The target was a VCBS repeat-containing protein from Chitinophaga: MASFVLSSAAMAQTVITVNNASARYNAKITAKCESAHFHGEAKIQLLEKERNRAVQTFSSKDFIVQLDSNWKEGDKKAGIADNQQPLVFDDFNFDGEEDVAIRNGNNGSYGGPSYDVYVYNTAKKAFVADKMLTRLASENLGMFETDRFRKQLTVHQKSGCCWHSTITYGLQPGRGLTKVAEVVEEADAGGDMVTVTTSQLVNGKMKKSVQRYKAQEYYKEKEAH

The starting nanobody, numbered sequentially along its chain: QVQLQESGGGSVQAGGSLTLSCAASGYTLFIIYMGWFRQAPGKENEGVAAIDPITSGTTYADSVKGRFTISRDNAKDTVYLRMNSLKPEDTAIYYCASRHPLIYRGRTTDYWGQGTQVTVSS

Predicted structure:
């Protein structure tokens, strides 16, 4: 009797290659892929393009990515489908060094994508997990937006149909990234009016202004989307 | 929609001056900033100058600091870039840009002008 009770196919791993993950890096993700829509534990290795040298390996408990349409179960190599950002590179703390955010689940607002954020530490020559940036990338509507030129991060939130906010973080001496602006948009219960509350840091103090608009006029300018 | 129209580009010799202008029209509520970006042949797009329309705070690239000045005319929704002591390496297409929150869509969006050429000869 042949002993086929144990399947060794469950031990097979797929190497998912992300070429040009950033200007400086390629990435290889190792995971056990059973379908082209992967979600689960993965190891993410960054490689410098110049020497193809491994820089660092990260772990994600819930890496999420759609594999290339050419991938079939059992293939040991894969690419990723277009229009995804399982890895996000930018200078998130504005120190001139590229940082990385790695997809980790759908823990964001309304089940949106969430990320673990790592900043490059020049003294340690390694990427180091950043709790504040990870919180921003995991507790809002998706990944924060980065403005490298103005050195600001922007997060978006909503609550129900009718309350939305945008918070901007900027560098403050001695405190790192802190809130420097907030815009809150709130429609009234009848849907006729929108109250927009703007808070901005001016000379060390948050200055608040409140304006009200008719909803029909306010939302007319947003119809391009 | 926001539409941005640049003007004021042209050719000058090194050491010369130019002033660019950018007029915004259409939906101009909640501008996060207005500013200028440039792209030289074979190079990446880079930020040059930006102004916060509420605080009047400005940002400059290190390569232009002290030589370029951004300003805004609140009455006209127009932003200016005065460029002094121009160098050949300032040669580029200059784009006006504005950033706006799309709060109801949970993101920001940028609007871009079509660009104006600045050429600085030795």
């Amino acid at each position: 009797m042949a002993s086929f009770v144990l399947s060794s196919a469950a031990m097979a791993q797929t190497v998912i290659t992300v070429n040009n993950a950033s200007a400086r890096y390629n990435a290889k993700i190792t995971a056990k892929c059973e379908s082209a829509h992967f979600h689960g534990e993965a190891k993410i290795q960054l490689l410098e393009k110049e020497r193809n040298r491994a820089v660092q390996t990260f772990s994600s408990k819930d890496f999420i990515v759609q594999l290339d349409s050419n991938w079939k179960e059992g293939d040991k190599k894969a690419g990723i489908a277009d229009n995804q950002q399982p890895l996000v590179f930018d200078d998130f703390n504005f120190d001139g060094e590229e940082d990385v955010a790695i997809r980790n689940g759908n823990n964001g607002s309304y089940g949106g994508p969430s990320y673990d954020v790592y900043v490059y530490n020049t003294a340690k020559k390694a990427f180091v997990a950043d709790k504040m940036l990870t919180r921003l990338a995991s507790e809002n509507l998706g990944m924060f937006e980065t403005d490298r030129f103005r050195k600001q991060l922007t997060v978006h939130q909503k609550s129900g149909c009718c309350w939305h906010s945008t918070i901007t973080y900027g560098l403050q001496p001695g405190r790192g990234l802190t809130k420097v602006a907030e815009v809150v948009e709130e429609a009234d219960a009848g849907g006729d009016m929108v109250t927009v509350t703007t808070s901005q840091l001016v000379n060390g103090k948050m200055k608040k202004s409140v304006q009200r608009y008719k909803a029909q006029e306010y939302y007319k300018e947003k119809e391009a989307h | 929609q926001v539409q941005l129209q640049e003007s004021g580009g042209g050719s000058v010799q090194a050491g010369g001056s130019l002033t660019l202008s950018c007029a915004a029209s259409g939906y101009t509520l909640f501008i996060i900033y207005m500013g200028w970006f440039r792209q030289a042949p074979g190079k990446e797009n880079e930020g040059v100058a930006a102004i916060d329309p509420i605080t009047s705070g400005t940002t400059y690239a290190d390569s232009v600091k002290g030589r370029f000045t951004i300003s805004r005319d609140n009455a006209k929704d127009t932003v200016y870039l005065r460029m002094n002591s121009l160098k050949p390496e300032d040669t580029a297409i200059y784009y006006c840009a504005s950033r706006h929150p799309l709060i109801y869509r949970g993101r920001t969006t940028d609007y871009w002008g079509q660009g104006t050429q600045v050429t600085v000869s030795s």

All structures and binding effects here were computed from modeled interfaces, not measured.

The first mutant changed F to V at position 30, in the binder's CDR1, and was predicted to be affinity-neutral. F30 had rested against the target's V196, Y213 and Y218, of which the smaller valine reached only Y218. The ring's extra reach apparently counted for little, or was offset by a new contact between binder T55 and target Q200. The starting design was retained.

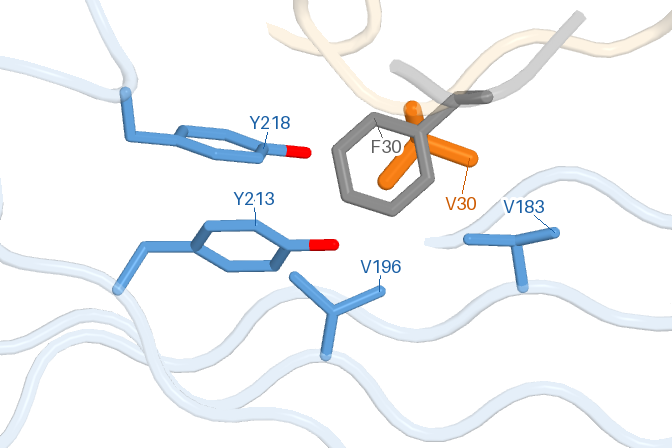
F to V at position 30, with the old side chain gray, the new one orange, and target V183, V196, Y213 and Y218 blue. Here and below, any dashes link polar atoms that lie close in one sampled model; the text counts only contacts that most of the models share.

When I to P at position 103 in CDR3 was modeled, the complex was stabilized. Proline kept isoleucine's contacts with target H164, S165, V183 and E185, while the binder's neighboring Y104 gained contact with H164 and a backbone hydrogen bond to E185. Proline restricts the backbone and may have held the loop in a shape suited to that bond. This became the best design so far.

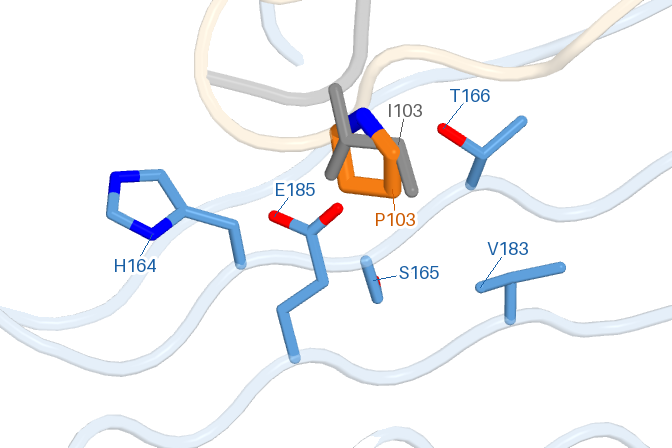
I to P at position 103, with target H164, S165, T166, V183 and E185.

Placed together in that design, L to F at position 29, I to T at 54, Y to K at 104 and G to L at 106 seemed strongly unfavorable to predicted binding. K104 preserved tyrosine's contacts, and F29 and L106 added others, but binder T108 lost its packing and backbone hydrogen bond with target E145. The added contacts may not have repaid that loss, though no single change could be blamed. The mutant was dropped.

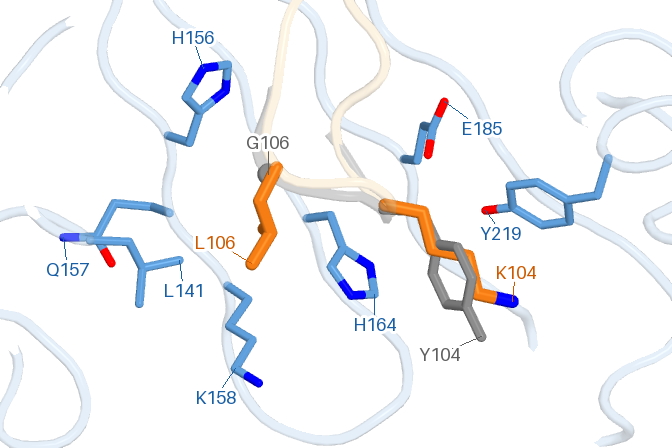
Y to K at position 104 and G to L at 106, with target L141, H156, H164, E185 and Y219.

The prediction for I to L at position 32 with G to P at 106 was sharply affinity-reducing. The original residues had only grazed the target, and the mutant could not be placed reliably, so contacts offered no explanation. Proline may have forbidden a CDR3 bend that glycine allowed. Neither change was kept.

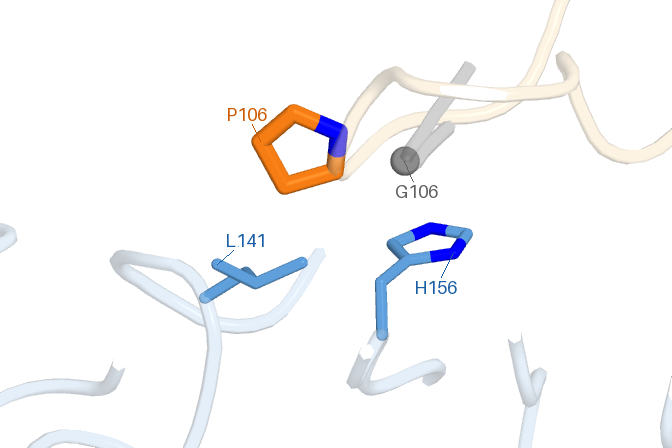
G to P at position 106, with target L141 and H156.

When Y to L at position 33, R to F at 99, Y to E at 104 and G to R at 106 were modeled, the complex was greatly destabilized, and the set was rejected. No dependable binding arrangement emerged. Possible costs included removing R99's salt bridge to target D147 and the tyrosine rings that had met target R150, Q152, H164 and Y219.

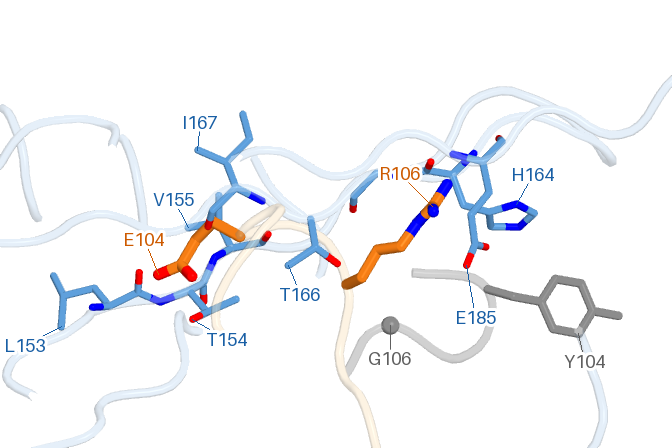
Y to E at position 104 and G to R at 106, laid onto the earlier design's pose, with target T154, H164, T166 and E185.

Combining T to G at position 28, T to L at 59, R to Q at 99 and Y to M at 104 appeared highly unfavorable to computed binding. The replaced residues had touched target Y213, F149, D147 and H164, among others. With all three binding loops altered and the resulting pose uncertain, the cause remained unresolved. These changes were discarded.

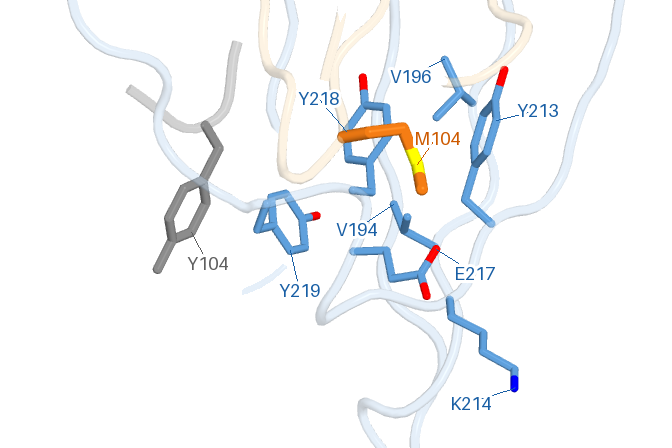
Y to M at position 104, laid onto the earlier design's pose, with target V196, Y213, Y218 and Y219.

R to A at position 99 with D to Y at 110 was predicted to be affinity-neutral. Alanine gave up the salt bridge to target D147 but also removed a positive charge close to target R150, so attraction and repulsion may have roughly canceled. The binder's Y110 only brushed those two residues. The best design so far stood.

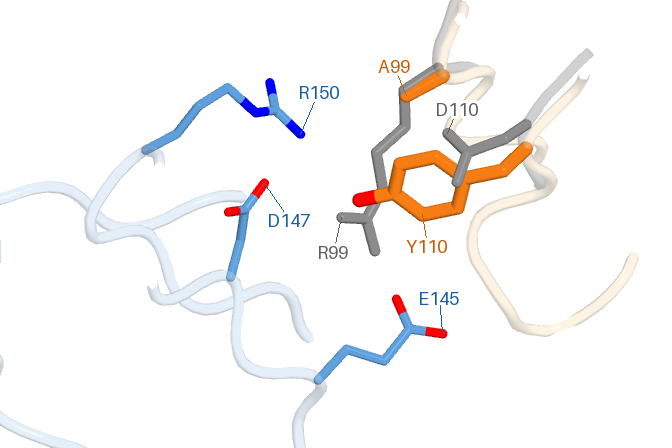
R to A at position 99 and D to Y at 110, with target E145, D147 and R150.

When R to K at position 99 was modeled alone, the complex was stabilized. Lysine only skimmed target D147, but it avoided arginine's close approach to target R150, and binder T55 gained contact with target Q200. The shorter side chain plausibly eased repulsion while keeping a positive charge near an acidic patch. K99 was carried forward.

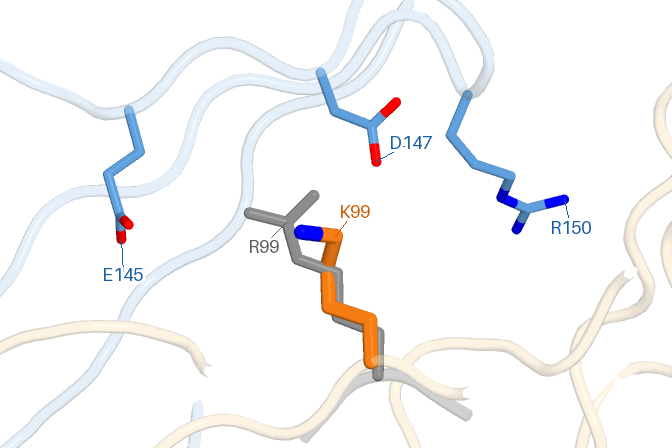
R to K at position 99, with target E145, D147 and R150.

Added to the best design so far, F to L at position 30, H to K at 100, P to I at 101 and Y to G at 104 seemed favorable to predicted binding. The binder shifted, and K100 formed a salt bridge with target E221 where histidine had lacked a steady partner. G104 made backbone hydrogen bonds to target H164 as well as E185, and I101 retained proline's contacts with target T166 and V183.

In CDR1, L30 moved onto target Y218, and Y27 hydrogen-bonded to the target backbone at E217 and Y218. The new polar links may have outweighed binder P103's loss of its earlier packing, although no one change could be credited. All four were kept.

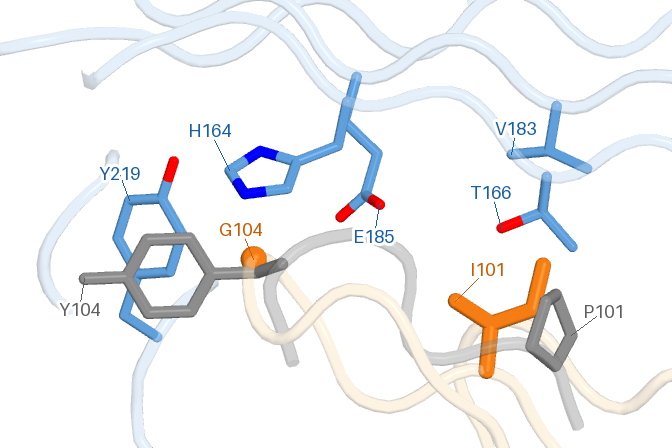
Y to G at position 104 and P to I at 101, with target H164, T166, V183, E185 and Y219.

The next mutant, L to F at position 30, I to Y at 32, K to R at 100 and R to L at 105, was computed to be strongly affinity-reducing. R100 still paired with target E221, but F30 scarcely reached the target, and Y32 and L105 found no steady partners. Binder Y27 also lost its hydrogen bonds, suggesting that CDR1 had loosened. The set was not adopted.

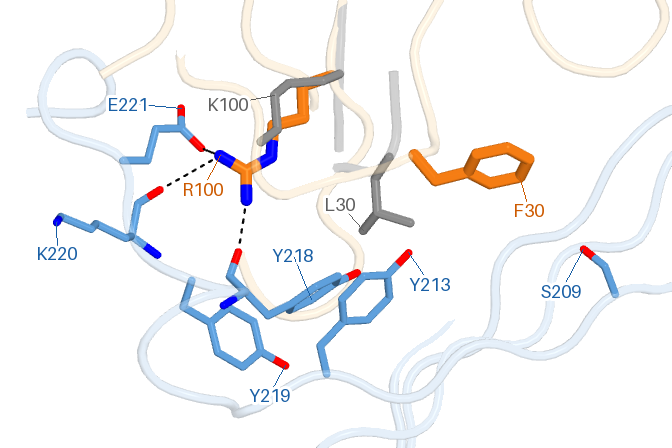
L to F at position 30 and K to R at 100, with the old binder laid onto the new pose, beside target Y213, Y218 and E221.

When I to F at position 101 and G to L at 106 were modeled, the complex was markedly destabilized. L106 reached target L141, K158 and H164, but F101 lacked isoleucine's contact with target V183, and binder G104 lost its backbone bond to H164. Extra bulk on either side may have pushed the loop out of alignment. Both changes were set aside.

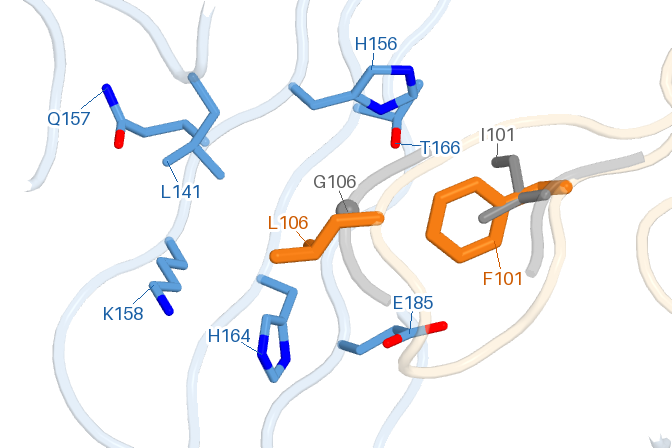
G to L at position 106 and I to F at 101, with target L141, K158, H164, T166 and E185.

Y to M at position 27 with P to G at 53 appeared favorable to modeled binding. Methionine stayed against target E221 but gave up tyrosine's hydrogen bonds, which were evidently dispensable here. Position 53 had no steady contact before or after, yet its CDR2 neighbors rearranged: D52 formed a salt bridge with target R150, and I54 moved its packing from target Q200 to A181 and T198. Glycine may have freed the loop to settle, though it was not tested alone. The pair joined the best design so far.

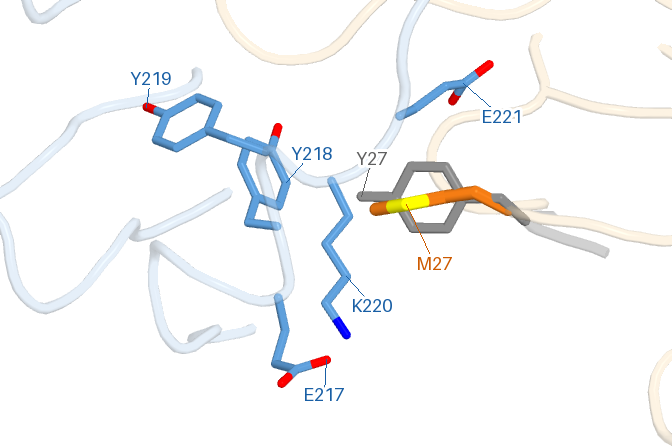
Y to M at position 27, with target E217, Y218, K220 and E221.

G to A at position 106 was predicted to be affinity-neutral. Like glycine, alanine lightly touched target L141, H156 and H164, and it also grazed Q157. There seemed to be room for a methyl group but little reward for it, and glycine stayed.

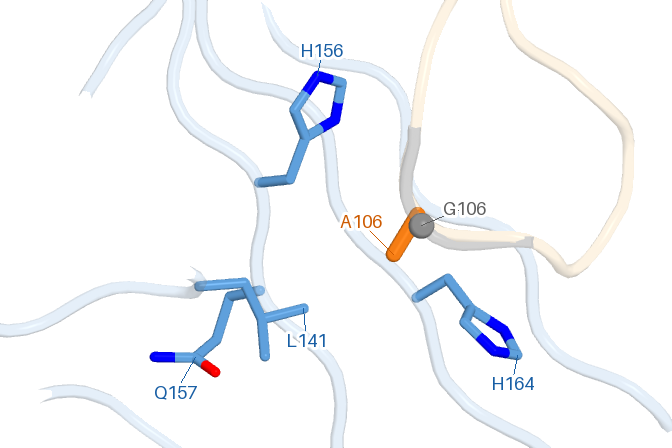
G to A at position 106, with target L141, H156, Q157 and H164.

When K to R at position 100 was modeled, the stability of the complex was essentially unaffected. Lysine's salt bridge to target E221 gave way to a glancing contact, so a nearby positive charge may have mattered more than exact pairing. Lysine was retained.

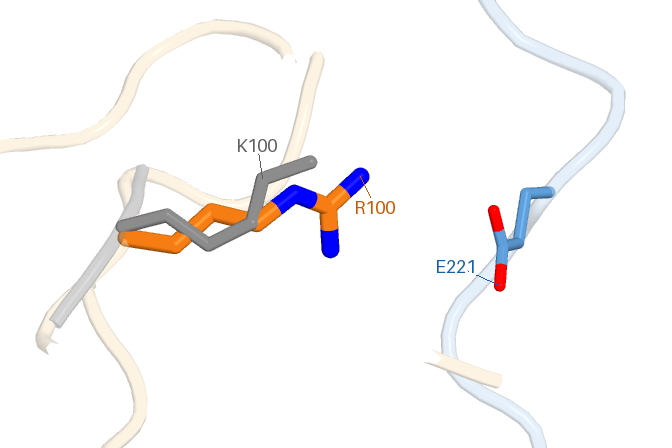
K to R at position 100, with target E221.

Together, K to H at position 100, I to L at 101, P to I at 103 and G to Y at 104 seemed very unfavorable to predicted binding. L101 preserved the contacts with target T166 and V183, but the binder shifted, losing the salt bridge to target E221 and the backbone bond to target H164. Binder I54 also lost its hold on target A181 and its bond to Q200. Restoring three starting residues probably undid a cooperative CDR3 arrangement, and the mutant was rejected.

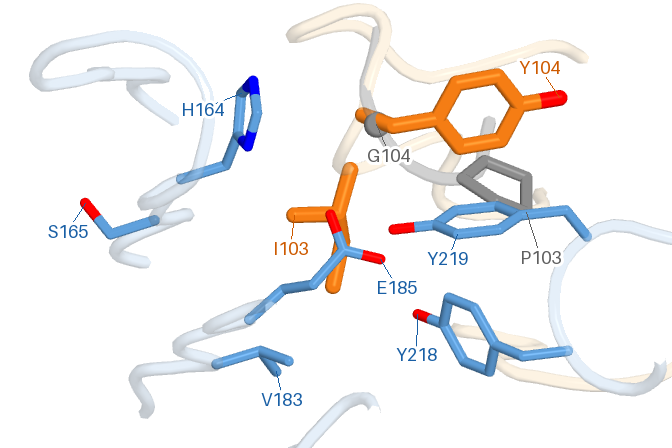
P to I at position 103 and G to Y at 104, with the old binder laid onto the new pose, beside target H164, V183, E185 and Y219.

The best design overall carried M27, L30, G53, K99, K100, I101, P103 and G104. Its interface was modeled with confidence, and its predicted binding was far better than that of the starting design.

Its sequence was: QVQLQESGGGSVQAGGSLTLSCAASGMTLLIIYMGWFRQAPGKENEGVAAIDGITSGTTYADSVKGRFTISRDNAKDTVYLRMNSLKPEDTAIYYCASKKILPGRGRTTDYWGQGTQVTVSS

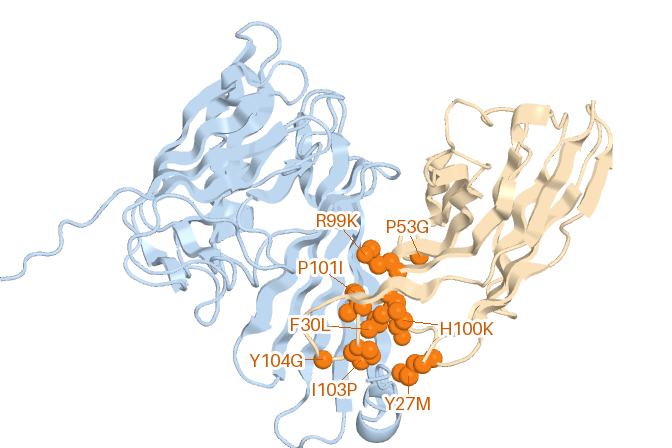
The whole final complex, with the target pale blue, the binder pale orange, and side chains that differ from the start as orange spheres.

For this target, the predictions favored a CDR3 that met acidic residues with positive charge: K99 with target E145, K100 with E221 and R107 with E223. Lysine was preferred to arginine at 99, near target R150, whereas either served at 100. They also favored a compact loop tip, with aliphatic I101 against target T166 and V183, rigid P103 against Y218 and Y219, and G104 offering its backbone to H164 and E185.

Around that core, the favored CDR1 laid nonpolar M27, L29 and L30 along target E221, Y213 and Y218. CDR2 combined flexible G53 with acidic D52 facing target R150, small A50 and T59 against F149 and R150, and hydrophobic I54 against A181 and T198. The predictions argued against leucine or proline at binder position 106 and an aromatic ring at 101, although these appeared only alongside other changes. More generally, they disfavored added bulk that came at the cost of CDR3's backbone hydrogen bonds.